Scientist: The target is an antirestriction protein from an uncultured Hyphomonas species, or possibly one domain of it. Its site combines helices with neighbouring loops and strands.

The target sequence is: METSIITKTRVQEAERLGFLPRQAGADYLRFESLVFHIMDKASPDYSGGYWDFCSLSNGGFFIAPASDDRFTMHWDLNYFEGEMSAEAAGIAVCLLVLGNLSFESANPQHMAEKFYALREFAADHAEASAIFGFID

The starting 68-residue minibinder, our first working design, is: EKFYYVQLGEPYLNEDGDELLLKAKLFTKDGKKIEYNFDYPITEEELYDPDKIVKIRKKIIEIGEKLQ

Backbone model:
């Protein structure tokens, strides 16, 4: 049985303004609001800035700060503390938000599908332990 | 200054309940975030059509650039 590799593609500038409406569907406004809010709450190192948007070859997506900096991340609900790259932090926050929206949102099934697609990508990520620790 | 991103908030009805408003924040790319906050009138059709919301986001950016 052949194992598929999930690839990421950075979204081009011309495609950014429509990306989240297409990916998150009916819940895109809540998704945007929650991701930025949670990142601000989770990391003292985060002060805004440009974010990259990425599609995944399995139909998933994520967004993450466009930064070479590492972010100290903490989450009080599960007592997580750890350091992540900007990409890992973005993935972790997106997973937390998609997971929450899969329980109560305009289209919970769609949010669950996006959650599992991103989780599949995260499972093989170099920082998987930190990502899954954050969302635990 | 040029704005490169528009953050959209959840829509809400005005006090009279007859107009849907969308909060919008404009952001610059440099290390010092400059935000403009305003309400933008919107319909449900516009809000949930990706092609229409792209045009609205572009209009909001144009408005913010004129206000500078």
């Amino acid at each position: 049985m052949e194992t598929s590799i999930i690839t990421k593609t950075r979204v081009q500038e011309a495609e950014r303004l429509g990306f989240l409406p297409r990916q998150a569907g009916a819940d895109y406004l809540r998704f945007e609001s929650l991701v930025f809010h949670i990142m601000d709450k989770a990391s003292p190192d985060y002060s805004g800035g440009y974010w990259d948007f990425c599609s995944l070859s399995n139909g998933g997506f994520f967004i993450a700060p466009a930064s070479d900096d590492r972010f100290t991340m903490h989450w009080d609900l599960n007592y997580f503390e750890g350091e992540m790259s900007a990409e890992a932090a973005g993935i972790a926050v997106c997973l937390l938000v998609l997971g929450n929206l899969s329980f109560e949102s305009a289209n919970p099934q769609h949010m669950a599908e996006k959650f599992y697609a991103l989780r599949e990508f995260a499972a093989d990520h170099a920082e998987a332990s930190a990502i899954f620790g954050f969302i635990d | 200054e040029k704005f490169y991103y528009v953050q959209l908030g959840e829509p809400y009805l005005n006090e009279d309940g007859d107009e849907l408003l969308l909060k919008a924040k404009l952001f610059t790319k440099d290390g010092k975030k400059i935000e403009y906050n305003f309400d933008y009138p919107i319909t449900e059709e516009e809000l949930y059509d990706p092609d229409k919301i792209v045009k609205i986001r572009k209009k909001i950016i144009e408005i913010g650039e004129k206000l500078q």

How do they meet?

Colleague: The binder's second helix lies against target L17 and P21, its first helix meets target Y28 and L29, and its first strand reaches target F36 and Y50. All structures and effects on binding here are computed predictions, not measurements.

Scientist: Binder V54 and K58, in the second helix, both rest on target L17. What about V54→M with K58→Y?

Colleague: That is a poorer predicted binder. It has no reliable placement on the target, and neither edit can be singled out.

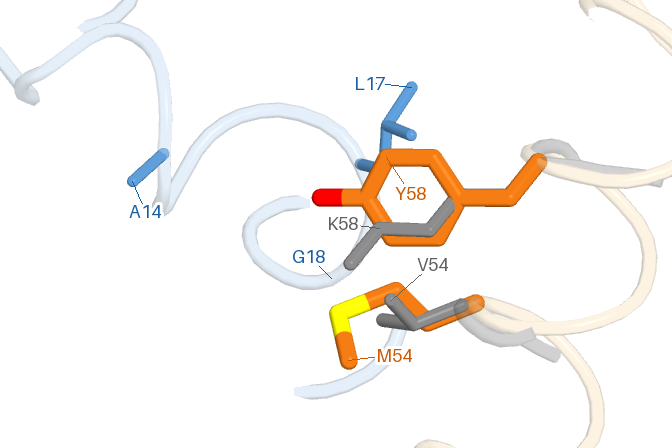
V54→M and K58→Y overlaid on the earlier pose near target L17, with old side chains gray, new ones orange and target residues blue. The close-ups each come from a single predicted structure, whose polar contacts are dashed; the discussion ignores those that don't recur across predictions.

Scientist: And K29→E, at a loop lysine touching target Y50?

Colleague: It gives a poorer predicted binder with uncertain contacts. The charge reversal may be unwelcome here.

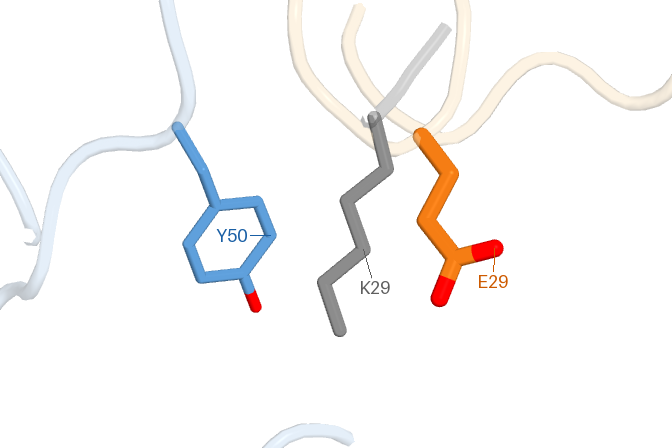
K29→E beside target Y50.

Scientist: Binder K33, in the fifth strand, meets target G48. What does K33→R do?

Colleague: The variant is a poorer predicted binder. Its position is unresolved, but keeping the positive charge is apparently not enough.

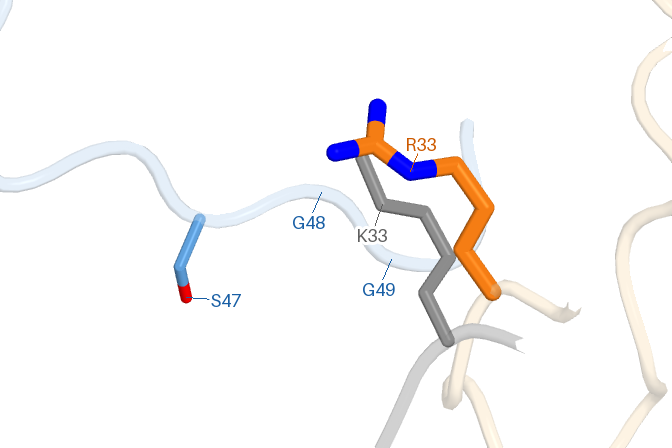
K33→R near target S47, G48 and G49.

Scientist: What about V54→I alone, against target L17?

Colleague: Also a poorer predicted binder, with no dependable pose. Perhaps there is little room for an extra carbon.

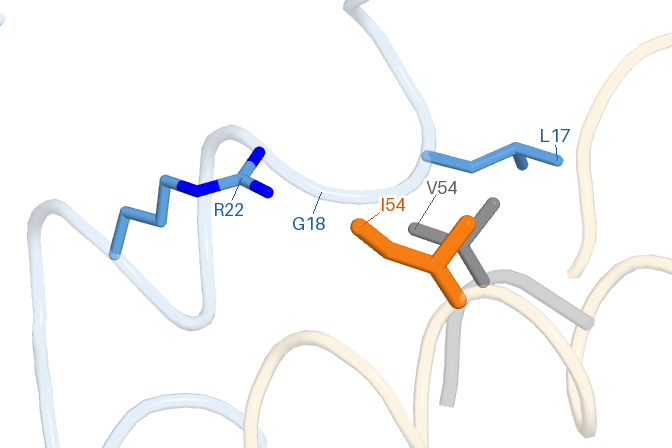
V54→I near target L17, G18 and R22.

Scientist: Binder P50, early in the second helix, touches target P21 and R22. Suppose P50→F accompanies V54→Q?

Colleague: The pair makes a far poorer predicted binder whose contacts cannot be assigned. Replacing a compact proline and a nonpolar valine could disturb how the helix sits.

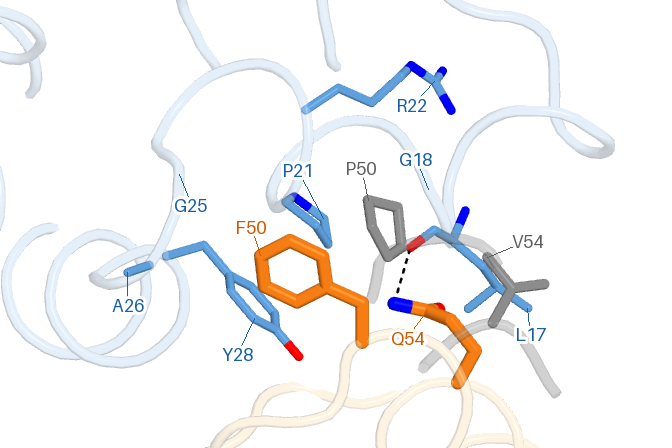
P50→F and V54→Q near target L17, P21 and R22.

Scientist: Binder loop residue L8 meets target L29, while I53 and K58 in the second helix meet target P21 and L17. How do L8→W, I53→Y and K58→I fare?

Colleague: Together they yield a much poorer predicted binder, without a clear pose. Two large rings might crowd the interface, though no edit is isolated.

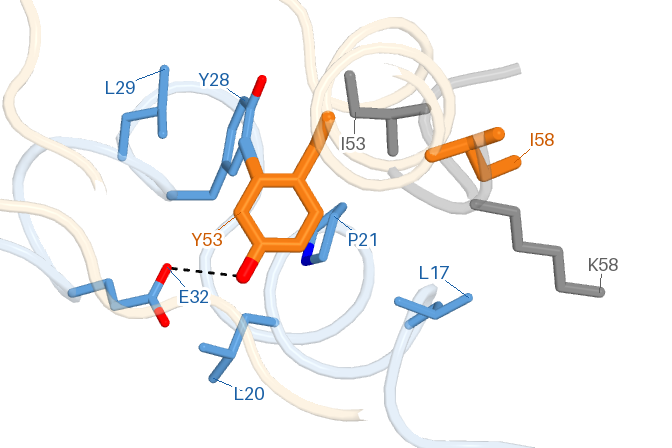
I53→Y and K58→I near target L17, P21 and Y28.

Scientist: Binder loop residue E10 pairs with target R30, third-strand L22 grazes target L29, and second-helix R57 touches target L17 and pairs with target E32. What of E10→K, L22→A and R57→Q?

Colleague: That trial gives a poorer predicted binder. The new contacts are unknown, but giving up both salt bridges could contribute.

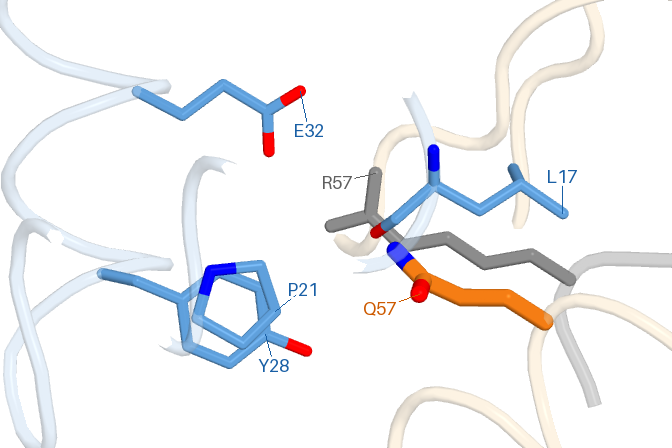
R57→Q near target L17, Y28 and E32.

Scientist: Does K58→L suit its neighbour, target L17?

Colleague: It is a far poorer predicted binder and cannot be placed reliably. Lysine may serve by offering a nonpolar stem for packing and a charged tip for water.

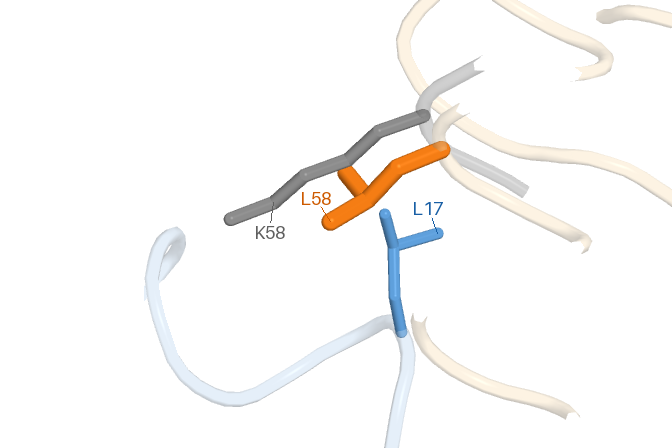
K58→L beside target L17.

Scientist: And K58→Y by itself, at that same contact?

Colleague: A poorer predicted binder, again of uncertain geometry. Tyrosine also lacks lysine's flexibility and charge, which may matter.

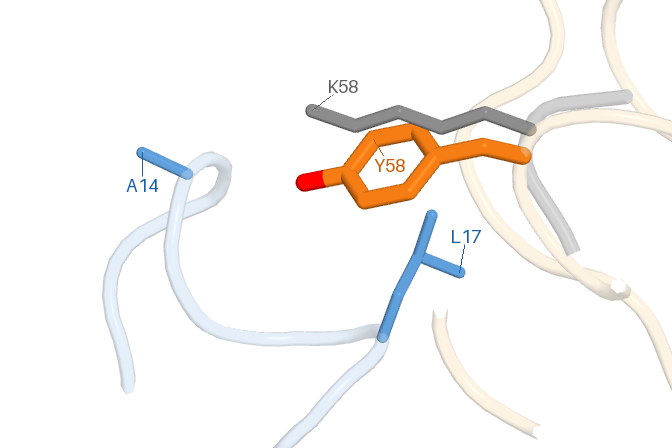
K58→Y near target A14 and L17.

Scientist: What happens with R57→K, where arginine lies on target L17 and forms the salt bridge to target E32?

Colleague: This is a better predicted binder and becomes the working design. K57 loses the bridge, but stays against target L17 and hydrogen-bonds to its backbone. Binder D30 and G31 gain backbone bonds to target Y50 and G49, while binder Y4 loses its bond to target G49 and binder Y5 leaves target F53. The shorter side chain may let the binder settle differently.

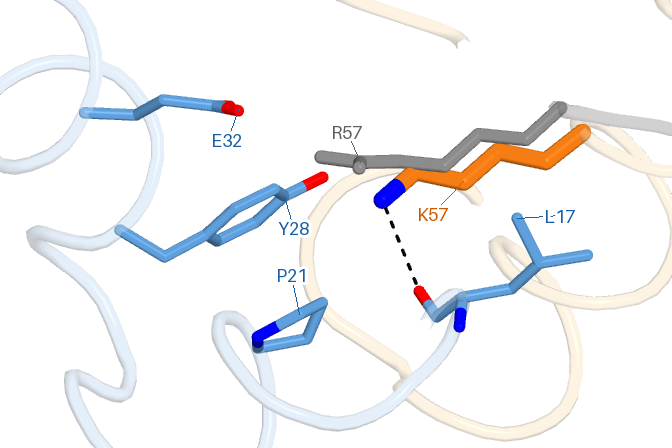
R57→K near target L17, Y28 and E32.

Scientist: From there, what about I53→L, which touches target P21?

Colleague: The result is a much poorer predicted binder with no trustworthy pose. The two residues are equal in size, so the branching probably matters.

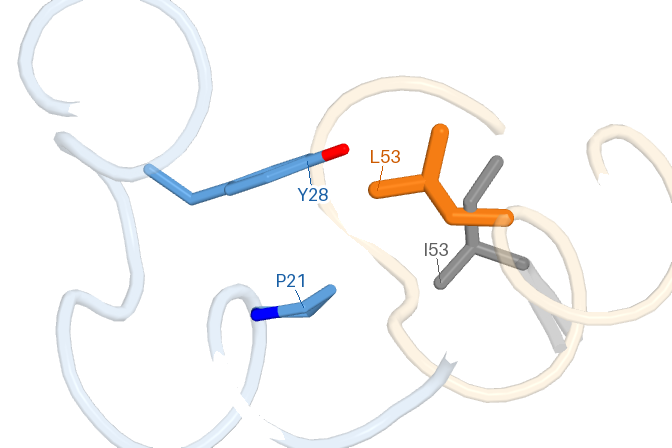
I53→L near target P21 and Y28.

Scientist: Binder Q7, in the first strand, rests on target F36. How does Q7→D do with K58→E, beside target L17?

Colleague: They make a far poorer predicted binder. Its placement is unclear, but either carboxylate might sit badly beside its nonpolar neighbour.

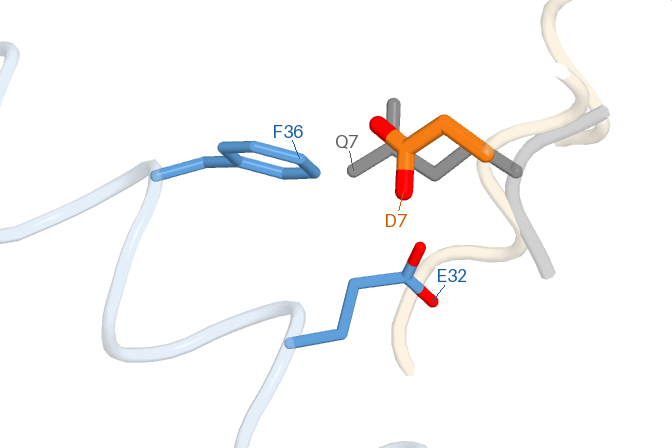
Q7→D near target E32 and F36.

Scientist: Binder Y5, in the first strand, now touches target F36. Second-strand P11 grazes target L29, and first-helix Y48 meets target A26 and Y28. What about Y5→D, P11→W and Y48→F?

Colleague: The combination is a better predicted binder, and all three edits are carried forward. The pose shifts: D5 forms a salt bridge with target R16, W11 lies against target L29 and R30, and F48 only brushes target A26 and A106. Binder Q7 bonds to the backbone of target G49, and binder L8 meets target L29 and bonds through its backbone to target E32. The backbone bonds from binder D30, G31 and L47 disappear. The charge pair and broad tryptophan ring plausibly help, but the credit cannot be divided.

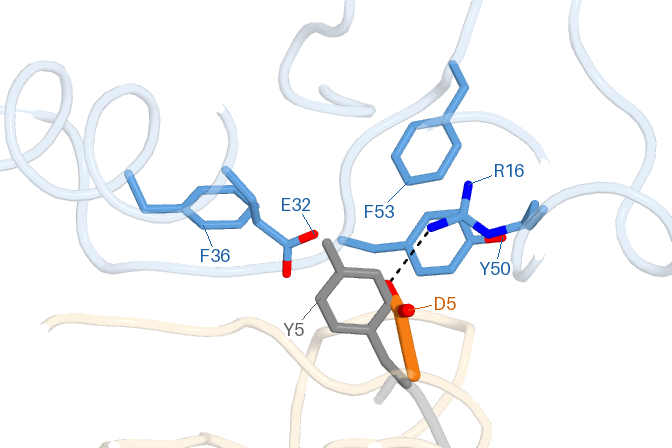
Y5→D near target R16, F36 and Y50.

Scientist: Binder E10 now skims target S33 and H37, and binder V54 touches target L17 and P21. What do E10→K and V54→I give?

Colleague: A poorer predicted binder. Both residues keep the same neighbours, so the contacts do not explain it.

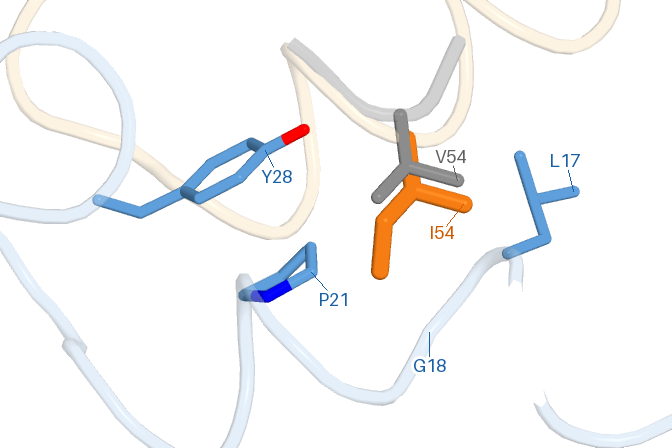
V54→I near target L17 and P21.

Scientist: Binder L47, in the first helix, leans on target L29. And if L47→Y joins V54→M?

Colleague: That design is a far poorer predicted binder. Y47 keeps target L29, while M54 keeps target L17 but trades P21 for G18. Binder I61 gains target L17, but binder W11 loses target L29 and R30, and binder L8 stops packing against target E32. The larger side chains may nudge those regions apart.

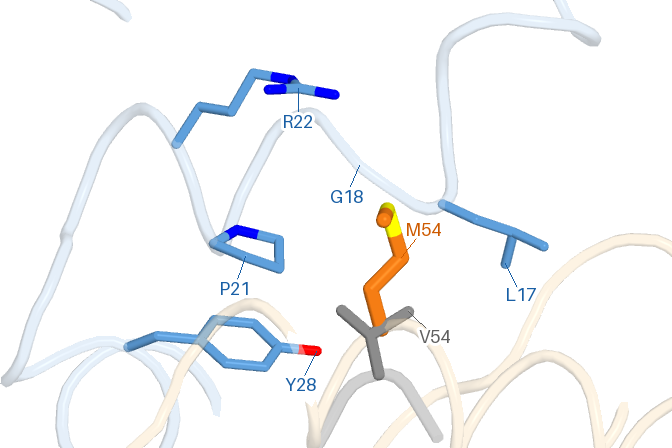
V54→M near target L17, G18 and P21.

Scientist: Binder Q7 touches target F36 and bonds to target G49, which binder F27 in the fourth strand also contacts. What about Q7→G with F27→Q?

Colleague: This leaves a much poorer predicted binder without a settled pose. Removing the glutamine side chain and the aromatic ring probably takes support from that target loop.

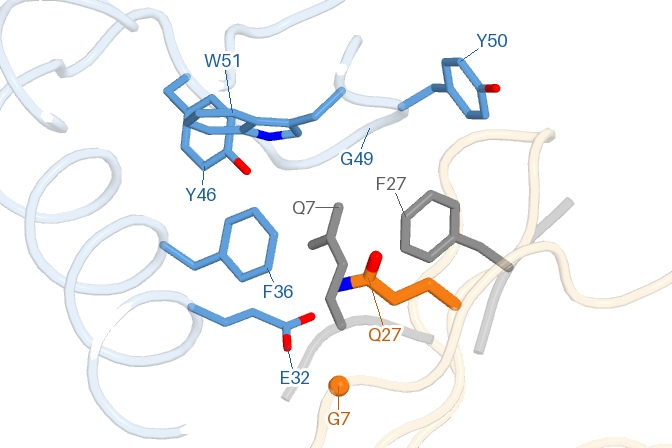
Q7→G and F27→Q near target F36, G49 and Y50.

Scientist: Binder loop residue A24 has no lasting target contact, and L47 still meets target L29. How about A24→P with L47→F?

Colleague: The pair is a better predicted binder, and both edits enter the working design. F47 spans target L29 and R30, while P24 still makes no consistent contact. Binder Y4 gains hydrogen bonds to target R10 and R16 and packs against the latter. Binder L8, P50 and V54 lose packing with target E32, Y28 and L17, respectively. The ring may cover more surface, or proline may stiffen the loop.

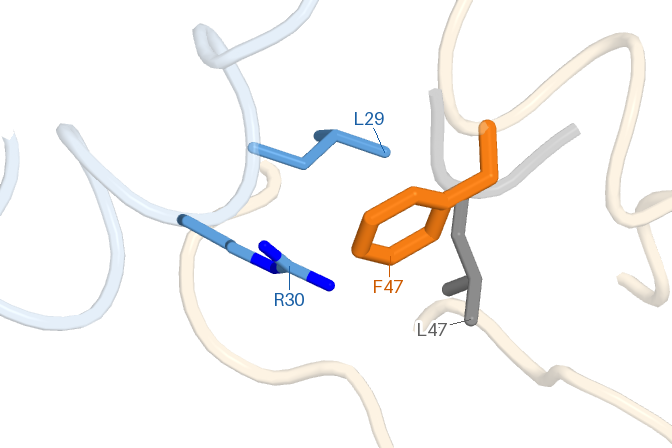
L47→F near target L29 and R30.

Scientist: Binder D5 pairs with target R16 and touches target Y50. Binder L22 meets target L29, and second-helix I61 meets target L17. What follows from D5→Y, L22→P and I61→V?

Colleague: A far poorer predicted binder, with unresolved contacts. Losing the salt bridge, putting proline in a strand or shortening the isoleucine could each contribute.

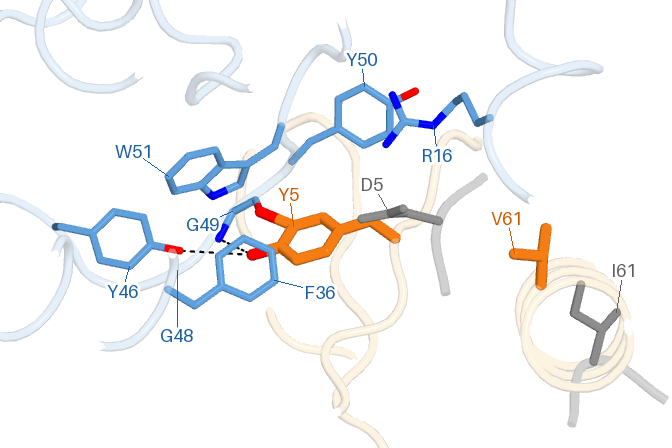
D5→Y and I61→V, with target R16, F36 and Y50.

Scientist: Which design is best overall?

Colleague: The one carrying Y5→D, P11→W, A24→P, L47→F, Y48→F and R57→K. It is a far better predicted binder than the start, with a confidently modelled interface.

Its sequence is: EKFYDVQLGEWYLNEDGDELLLKPKLFTKDGKKIEYNFDYPITEEEFFDPDKIVKIKKKIIEIGEKLQ

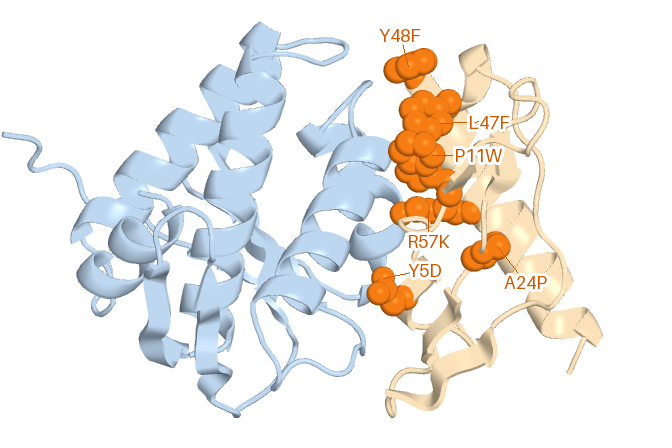
The final complex, with the target pale blue, the binder pale orange and side chains that differ from the start as orange spheres.

Scientist: So what does this target want from a binder?

Colleague: The predictions favor nonpolar cover around target L29 and the stem of target R30, supplied by binder L8, W11, L22, F47 and F48. Along the first strand they favor polar partners: binder Y4 for target R10, binder D5 for target R16, and binder Q7 for the backbone of target G49. Binder K29 pairs with target E13, and the backbone of binder L8 and G9 bonds to target E32.

In the second helix, they favor binder P50, I53 and V54 against the patch around target P21 and Y28, with lysines at 57 and 58 beside target L17. Binder K57, which also bonds to target Y28 in the final model, is the only gain traced to a single edit.

They disfavor glutamate at binder position 29, arginine at 33, leucine at 53, isoleucine at 54, and leucine or tyrosine at 58. Other large residues at 54 and replacements of binder Q7 also look unpromising, though that evidence comes only from combined edits.